Substitutions in a minibinder against inosine/xanthosine triphosphatase

The target is inosine/xanthosine triphosphatase from the Microgenomates group, possibly a single domain of it: MRTSTKEGEHSLLNFAERYKKELDGLNLPPDIVVASGSEIKVNAVKEALRFLFPGREFRFRAISVSSEINEQPVGNETITGAENRLKNAEAKWTDEAPKSALFISIENGLFEEKIRGDTRWVDKAVVVIKLPDGRMASFVSGGVIFPKEAVEATSAKSNAGFKSNIVGTTLVEMGFVKNKQDPQSDLTRGAFTRNQQMVGAIMGALIRAGG

The starting binder has 77 residues: SDEEKVEELKELVKISEKKKIILNIVQAEVAEYVKENIGDEDEEEYISVLSPDEFLYWLAKNPKFSFLLDVLLDILR

Backbone model:
């Protein structure tokens, strides 16, 4: 007697079902605060929540806040920046709309890493979240190697280098990429986009928070 | 065979952005495990920049992690 094999036909639903215990444990409020005015970041949050909670309705609020770090985050400053955005967005939310919310912060930054003996600049998305009950979690995405030439040129810009200039702009100026808001796509020839970086890291942070 | 599993997974993620995102989450978790539990930060950094195809081949070549090919097939099929 032939049996139905449902695992291979609904892999996306299978993923959510596999983590159902963690996701149920989140007890998410309907209000989702994104610690950025960036439409790309808000859309990544929407996509991640739609993936994990299909059919659920959420209200999204984008709150533009300072990261209190360089415009181009580097190394551990990337984590600090994400945490600062989260704290600053929570403070603004509490003053203006004293309802519980999930707070999400996303920060891309460059990490100087040694890949098989060669020093490389690697871009990663860092996500930090805070649940209404105070639980926090973070997740760091996979990395995309950025051209050393563009990173060095950004650092050398006369108007304060990384403090005031982002490498994405330099990548466009030097002809490495077309879109400074998704250099990952061109640099990997479509294999890994910034949206995929962000959505994956948001999902990873949420699953960690619920476990 | 592990080679056959890799080829199937490559096809599953090639045309599906959502399946590729799932694979990238697993890749990041494996990298973190290598750093935190094995203590090999150099290998963690290498894993973190592999393309989807390269990561699948990496799993097949590393017996400690090759069981993840079956886990990924179970999730993504």
């Amino acid at each position: 007697m032939r049996t139905s094999t449902k695992e291979g036909e609904h892999s996306l639903l299978n993923f959510a079902e596999r983590y159902k215990k963690e996701l149920d444990g989140l007890n998410l409020p309907p209000d989702i605060v994104v610690a950025s005015g960036s439409e790309i970041k808000v859309n990544a949050v929407k996509e991640a929540l739609r993936f994990l909670f299909p059919g659920r309705e959420f209200r999204f609020r984008a709150i533009s806040v300072s990261s209190e770090i360089n415009e181009q985050p580097v190394g551990n400053e990337t984590i600090t920046g994400a945490e600062n955005r989260l704290k600053n967005a929570e403070a603004k939310w509490t003053d203006e709309a004293p309802k519980s919310a999930l707070f999400i912060s996303i920060e891309n930054g460059l990490f100087e890493e040694k890949i098989r003996g060669d020093t490389r600049w690697v871009d990663k998305a860092v996500v930090v979240i805070k649940l209404p009950d105070g639980r926090m979690a973070s997740f760091v995405s996979g990395g995309v190697i950025f051209p050393k030439e563009a990173v060095e040129a950004t650092s050398a810009k006369s108007n304060a280098g990384f403090k005031s200039n982002i490498v994405g702009t330099t990548l466009v100026e030097m002809g490495f990429v077309k879109n400074k808001q998704d250099p990952q796509s061109d640099l990997t020839r479509g294999a890994f986009t910034r949206n995929q970086q962000m959505v994956g890291a948001i999902m990873g942070a949420l699953i960690r928070a619920g476990g | 065979s592990d080679e056959e599993k890799v080829e199937e997974l490559k096809e599953l993620v090639k045309i599906s952005e959502k399946k590729k995102i799932i694979l990238n989450i697993v890749q990041a978790e494996v990298a973190e495990y290598v750093k935190e539990n094995i203590g090999d930060e150099d290998e963690e950094e290498y894993i973190s920049v592999l393309s989807p195809d390269e990561f699948l081949y990496w799993l097949a070549k590393n017996p400690k992690f090759s069981f993840l090919l079956d886990v990924l097939l179970d999730i993504l099929r």

The target site includes a largely hydrophobic helical surface (Phe15, Phe51, Val199, Met203) beside the strand residue Phe139. Nearby, strands and loops present Ile115 and Val122 alongside the charged Glu113 and Arg116. All structures and binding outcomes here are computed; none comes from an experiment. Each design changes the parent sequence, meaning the best binder so far, and is compared with it.

Design 1. Ile75, in the binder's fifth helix, rests against target Phe15. Is Ile75Leu favourable or unfavourable for binding? Prediction: strongly favourable, and it is carried forward. The binder shifts, and Leu75 meets target Tyr19 and Lys20. The binder's own Lys18 and Lys20 gain hydrogen bonds to the target backbone at Phe51 and Ala191, respectively. Moving the side chain's branch point probably allows a better seating of the whole binder.

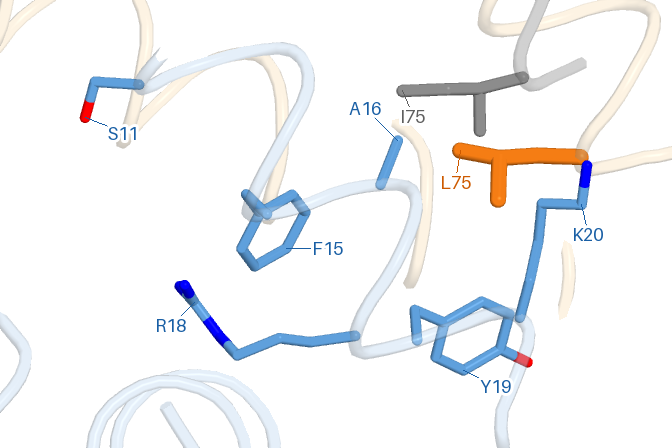
Ile75Leu near target Phe15, Tyr19 and Lys20, with the old side chain gray, the new one orange and target residues blue. Each close-up shows one of several predicted models, with close polar atoms joined by dashes; the discussion ignores those that don't recur across predictions.

Design 2. Asn37, in the binder's second helix, hydrogen-bonds to target Thr3. Is Asn37Lys an upgrade over the parent sequence? Prediction: no, a downgrade. Lysine finds no lasting partner, and the backbone hydrogen bonds made by binder Lys18 and Lys20 disappear. The shorter amide may help hold the helix in position.

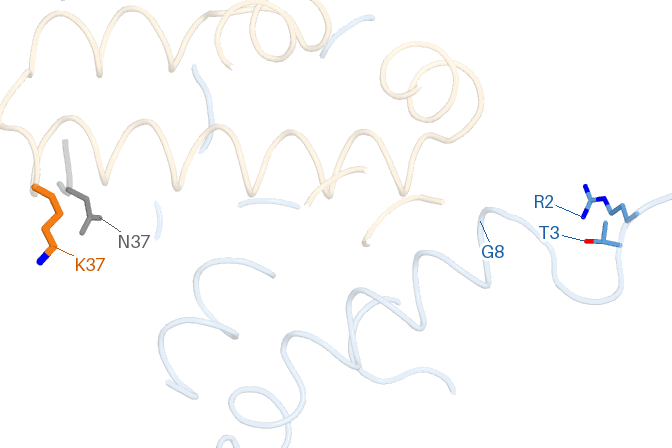
Asn37Lys with target Arg2, Thr3 and Gly8.

Design 3. Asp42, in the binder's third helix, only grazes target Lys114. Is Asp42Glu likely to make the binder stickier? Prediction: no, likely unchanged. Glutamate grazes the same residue, while binder Tyr33 loses touch with target Leu12. A longer side chain with the same charge seems to add nothing.

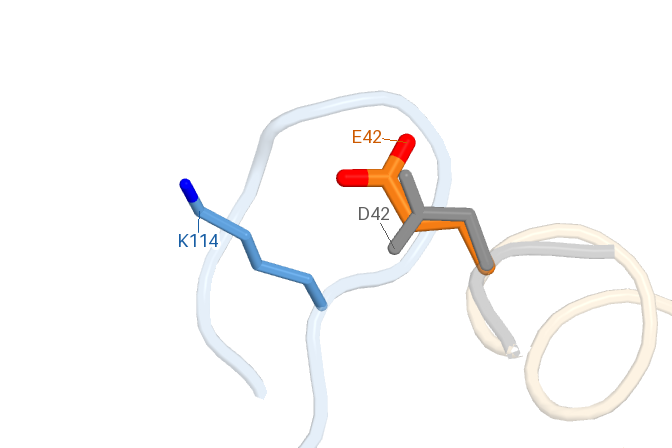
Asp42Glu beside target Lys114.

Design 4. Val30, in the binder's second helix, has slight contact with target Leu12. Does Val30Ala help or hinder binding? Prediction: it hinders greatly. Alanine makes no stable contact, the binder moves, and its Lys18 and Lys20 lose their backbone hydrogen bonds. Since valine hardly touches the target, it may instead support the binder's own packing.

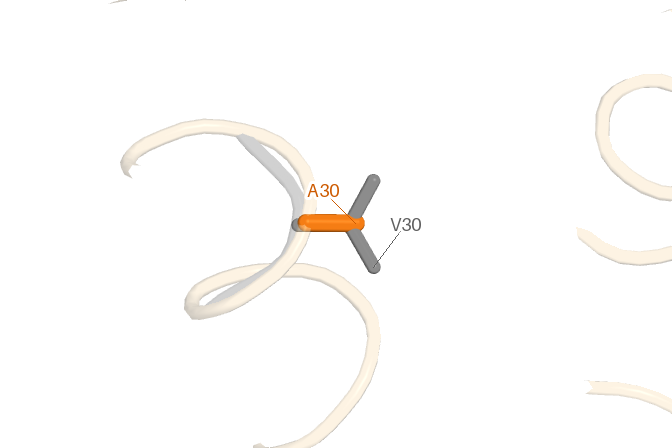
Val30Ala, with the parent binder laid onto the new pose and no target residue near enough to draw.

Design 5. Ile25, also in the second helix, nestles among target Phe15, Phe139, Gly200 and Met203. Does Ile25Phe improve on the parent sequence? Prediction: no, it is a large downgrade. The ring reaches target Tyr19, Gly204 and Ile207 but leaves Gly200 and Met203, and the binder shifts, losing the same two hydrogen bonds. This hydrophobic pocket seems too tight for a ring in the parent's pose.

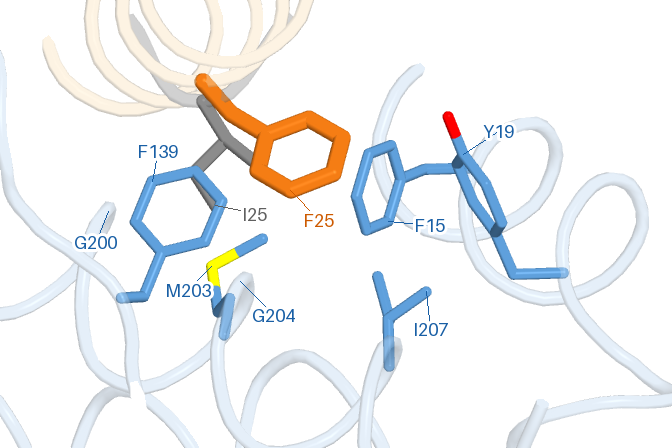
Ile25Phe among target Phe15, Tyr19, Phe139, Gly200 and Met203.

Design 6. Glu45, in the binder's third helix, hydrogen-bonds to the backbone of target Lys114 and lies against the similarly charged Glu113. Should Glu45Leu tighten binding? Prediction: no, likely unchanged. Leucine packs against target Glu113 and Ile115, and binder Asp42 gains a salt bridge to target Arg116. Losing the hydrogen bond to Lys114 may cancel the benefit of removing the repulsion.

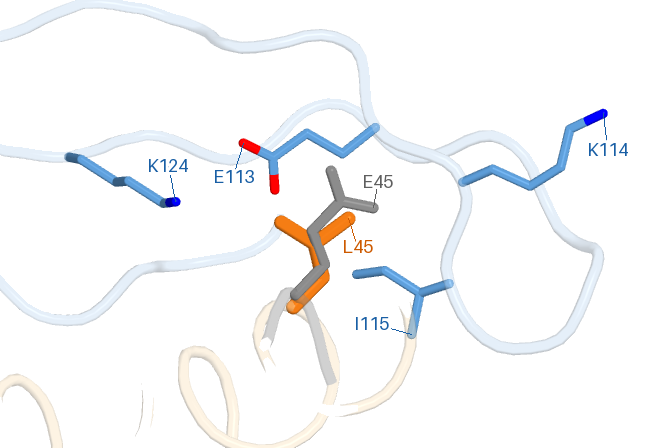
Glu45Leu with target Glu113, Lys114 and Ile115.

Design 7. Binder Ile25 still sits among target Phe15, Phe139, Gly200 and Met203. Is Ile25Arg favourable or unfavourable? Prediction: strongly unfavourable. No reliable bound arrangement emerges, so new contacts cannot be assigned. Burying a long, charged side chain among hydrophobic groups is probably costly, and both replacements tried here are bulkier than isoleucine.

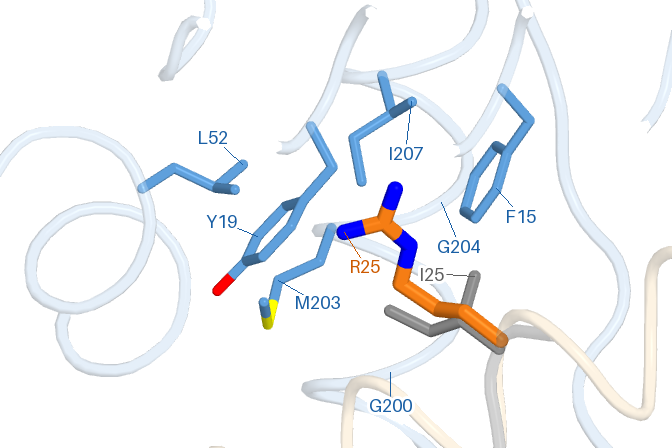
Ile25Arg laid onto the parent's pose, near target Phe15, Tyr19 and Met203.

Design 8. Asp74, in the binder's fifth helix, forms a salt bridge with target Lys20. Is Asp74Lys an upgrade? Prediction: yes, and it joins Ile75Leu in the parent sequence. The salt bridge goes, and lysine has no consistent target contact, so the contacts do not explain the gain. One possibility is a better charge balance on this acidic binder.

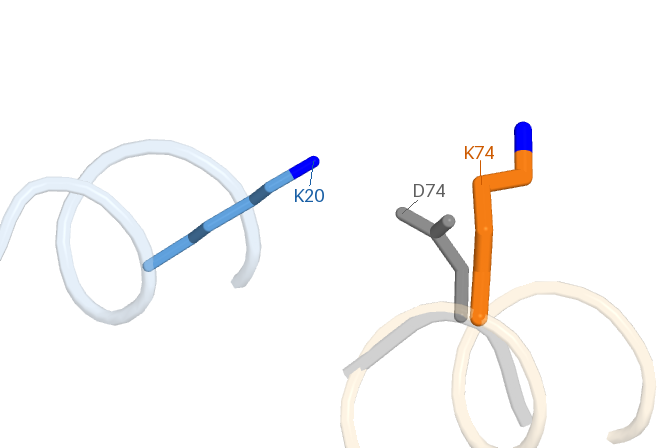
Asp74Lys beside target Lys20.

Design 9. Phe67, in the same helix, leans on target Glu9. Is Phe67Val likely to make the binder stickier? Prediction: no, likely far less sticky. Valine touches target Leu13 instead. Being small and less suited to helices, it probably cannot replace the ring's packing against the target or within the binder.

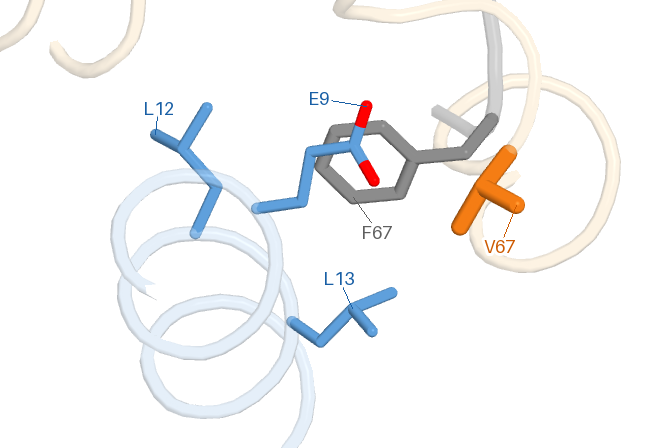
Phe67Val with target Glu9, Leu12 and Leu13.

Design 10. Binder Asp42 still just brushes target Lys114. With Lys74 now in the binder, does Asp42Glu help or hinder binding? Prediction: neither; it looks neutral. Glutamate keeps the same faint contact, suggesting again that the extra reach finds no useful partner.

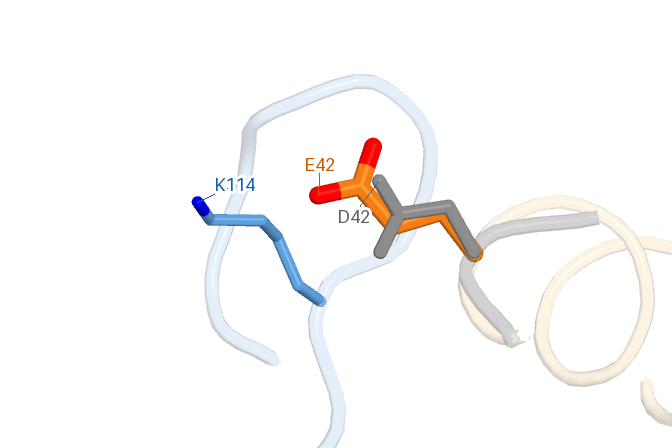
Asp42Glu next to target Lys114.

Design 11. Val71, in the binder's fifth helix, lightly touches target Leu13 and Ala16. Is Val71Ser a step up from the parent sequence? Prediction: no, a sideways move. Serine keeps only a slight contact with Ala16. The position seems peripheral enough to accept a small polar group.

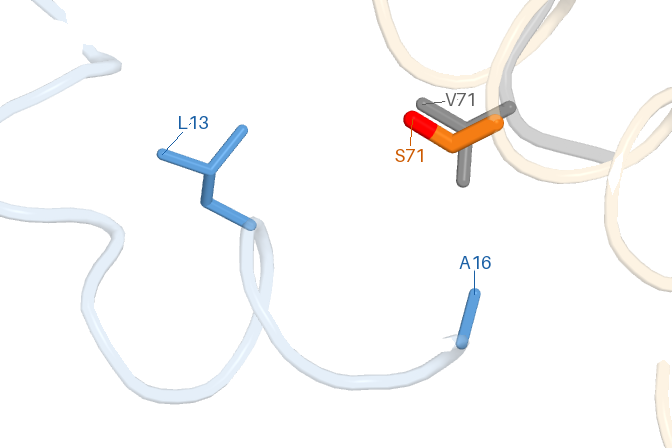
Val71Ser with target Leu13 and Ala16.

Design 12. Val49, in the binder's third helix, fits against target Ile115, Val122, Gly143 and Ile145. Should Val49Ala strengthen binding? Prediction: no, it likely weakens it greatly. The complex can no longer be modelled with confidence. Removing two methyl groups probably leaves this hydrophobic patch underfilled, costing the helix an anchor.

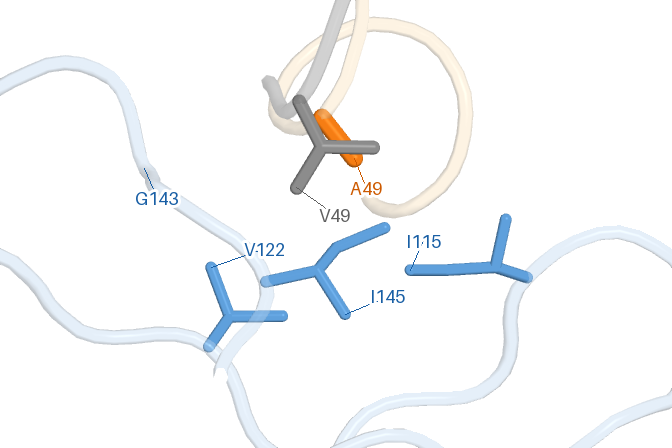
Val49Ala among target Ile115, Val122, Gly143 and Ile145.

Design 13. Pro52, in the binder's fourth helix, skims target Ala191. Is Pro52Gln favourable or unfavourable? Prediction: strongly unfavourable. Glutamine has no steady partner, and binder Lys20 loses its backbone hydrogen bonds to target Gly190 and Ala191 and its packing on Gln196. Disturbing that neighbouring network may be the main cost.

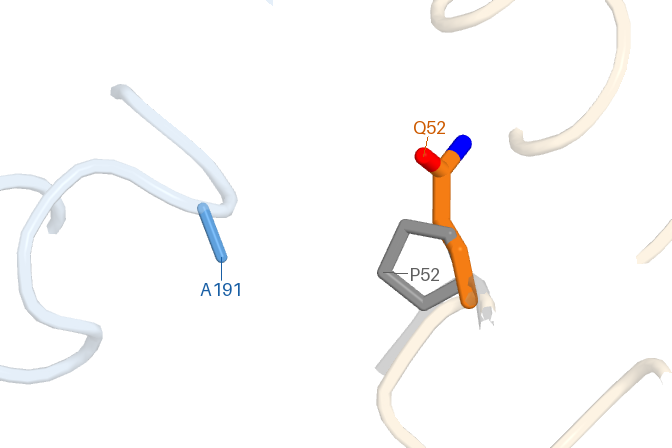
Pro52Gln beside target Ala191.

Design 14. Ile22, in the binder's second helix, lies against target Tyr19. Is Ile22Leu an upgrade? Prediction: no, a sideways move. Leucine keeps Tyr19 and also reaches target Met203. Either hydrophobic shape seems to fit, and the added contact brings no evident benefit.

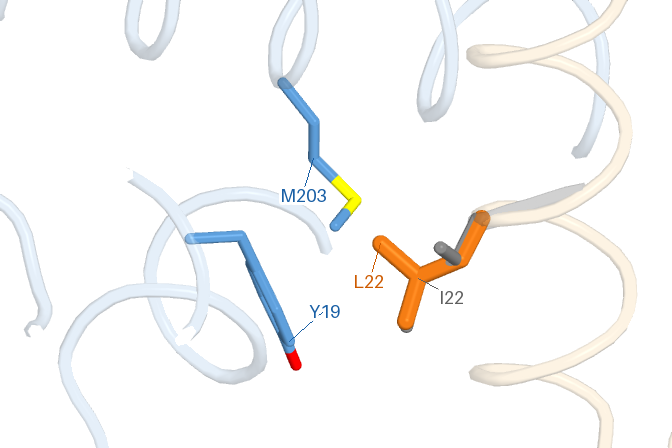
Ile22Leu with target Tyr19 and Met203.

Design 15. Binder Glu45 still bonds to the backbone of target Lys114 while crowding the negative Glu113. Is Glu45Asn likely to make the binder stickier? Prediction: yes, likely stickier, and it enters the parent sequence. Asparagine keeps that hydrogen bond and packs against target Glu113 and Ile115, while binder Asp42 gains a salt bridge and a backbone hydrogen bond to target Arg116. Leucine also removed the charge and drew in Asp42, so retaining the bond to Lys114 may be the difference.

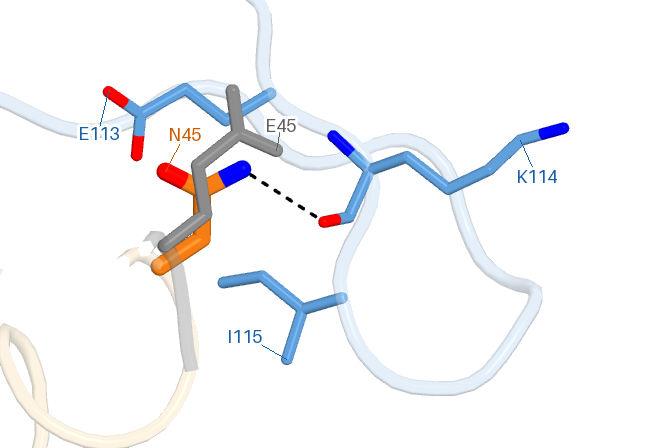
Glu45Asn with target Glu113, Lys114 and Ile115.

Design 16. Asn24, in the binder's second helix, rests on target Phe192. Does Asn24Trp help or hinder binding? Prediction: it hinders greatly. No dependable binding pose is found. An aromatic neighbour might seem to invite tryptophan, but there is probably no room for its double ring.

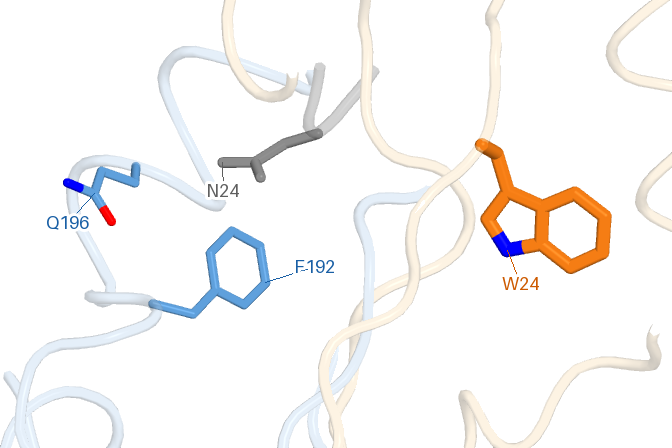
Asn24Trp laid onto the parent's pose, near target Phe192 and Gln196.

Design 17. Binder Pro52 still makes marginal contact with target Ala191. Does Pro52Asp improve on the parent sequence? Prediction: no, a sideways move. Aspartate has no lasting target contact, so proline itself appears dispensable. Unlike glutamine, tried in an earlier parent, this shorter side chain seems to leave the network around binder Lys20 intact.

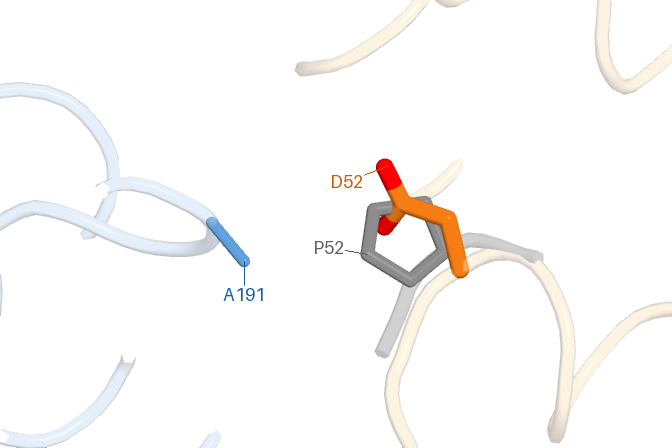
Pro52Asp beside target Ala191.

Design 18. Glu29, in the binder's second helix, touches target Phe15 and Phe139 and forms a salt bridge with Arg208. Should Glu29Ala make the binder stickier? Prediction: no, likely unchanged. Alanine keeps only Phe15. Binder Glu32 also pairs with target Arg208, which may make the lost bridge redundant.

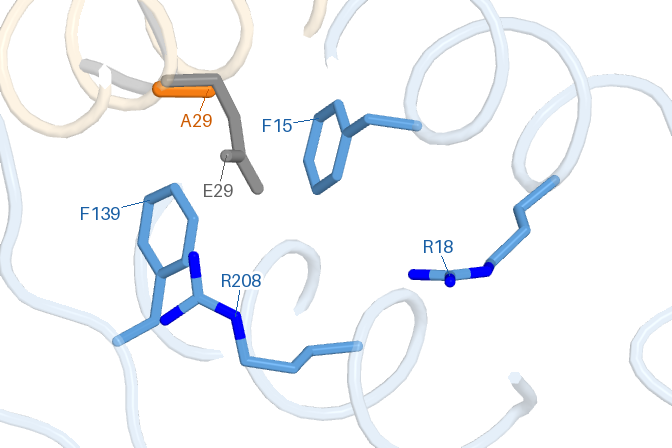
Glu29Ala with target Phe15, Phe139 and Arg208.

The best design overall is design 15, carrying Glu45Asn + Asp74Lys + Ile75Leu. Its interface is modelled with confidence, and it is predicted to bind far better than the starting binder: SDEEKVEELKELVKISEKKKIILNIVQAEVAEYVKENIGDEDEENYISVLSPDEFLYWLAKNPKFSFLLDVLLKLLR

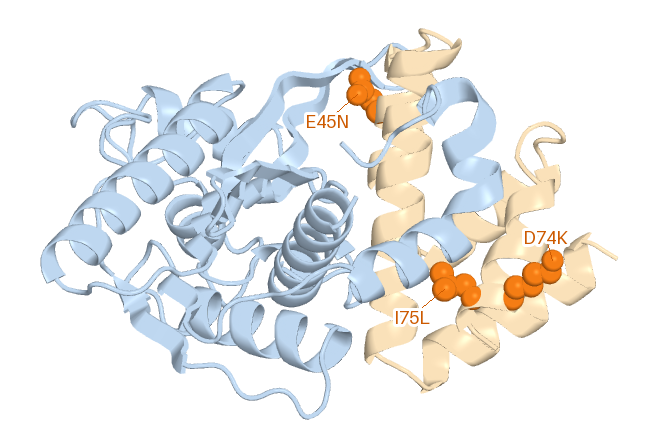
The final complex, with the target pale blue, the binder pale orange and the side chains that differ from the start as orange spheres.

For this target, the predictions favour two closely fitted aliphatic anchors on the binder: Ile25 against target Phe139, Gly200 and Met203, and Val49 against target Ile115, Val122 and Ile145. They also favour leucine at binder position 75, the ring of Phe67, and keeping Val30 and Asn37. The better poses let binder Lys18 and Lys20 hydrogen-bond to the target backbone. Binder position 45 does best with a neutral amide that bonds to the backbone of target Lys114 without repelling Glu113, and position 74 prefers lysine to aspartate.

Binder positions 22, 29, 42 and 71 tolerate the substitutions tried, with no predicted gain. The changes to avoid, on these predictions, are extra bulk at 24 or 25, a charge at 25, smaller side chains at 30, 49 or 67, lysine at 37 and glutamine at 52.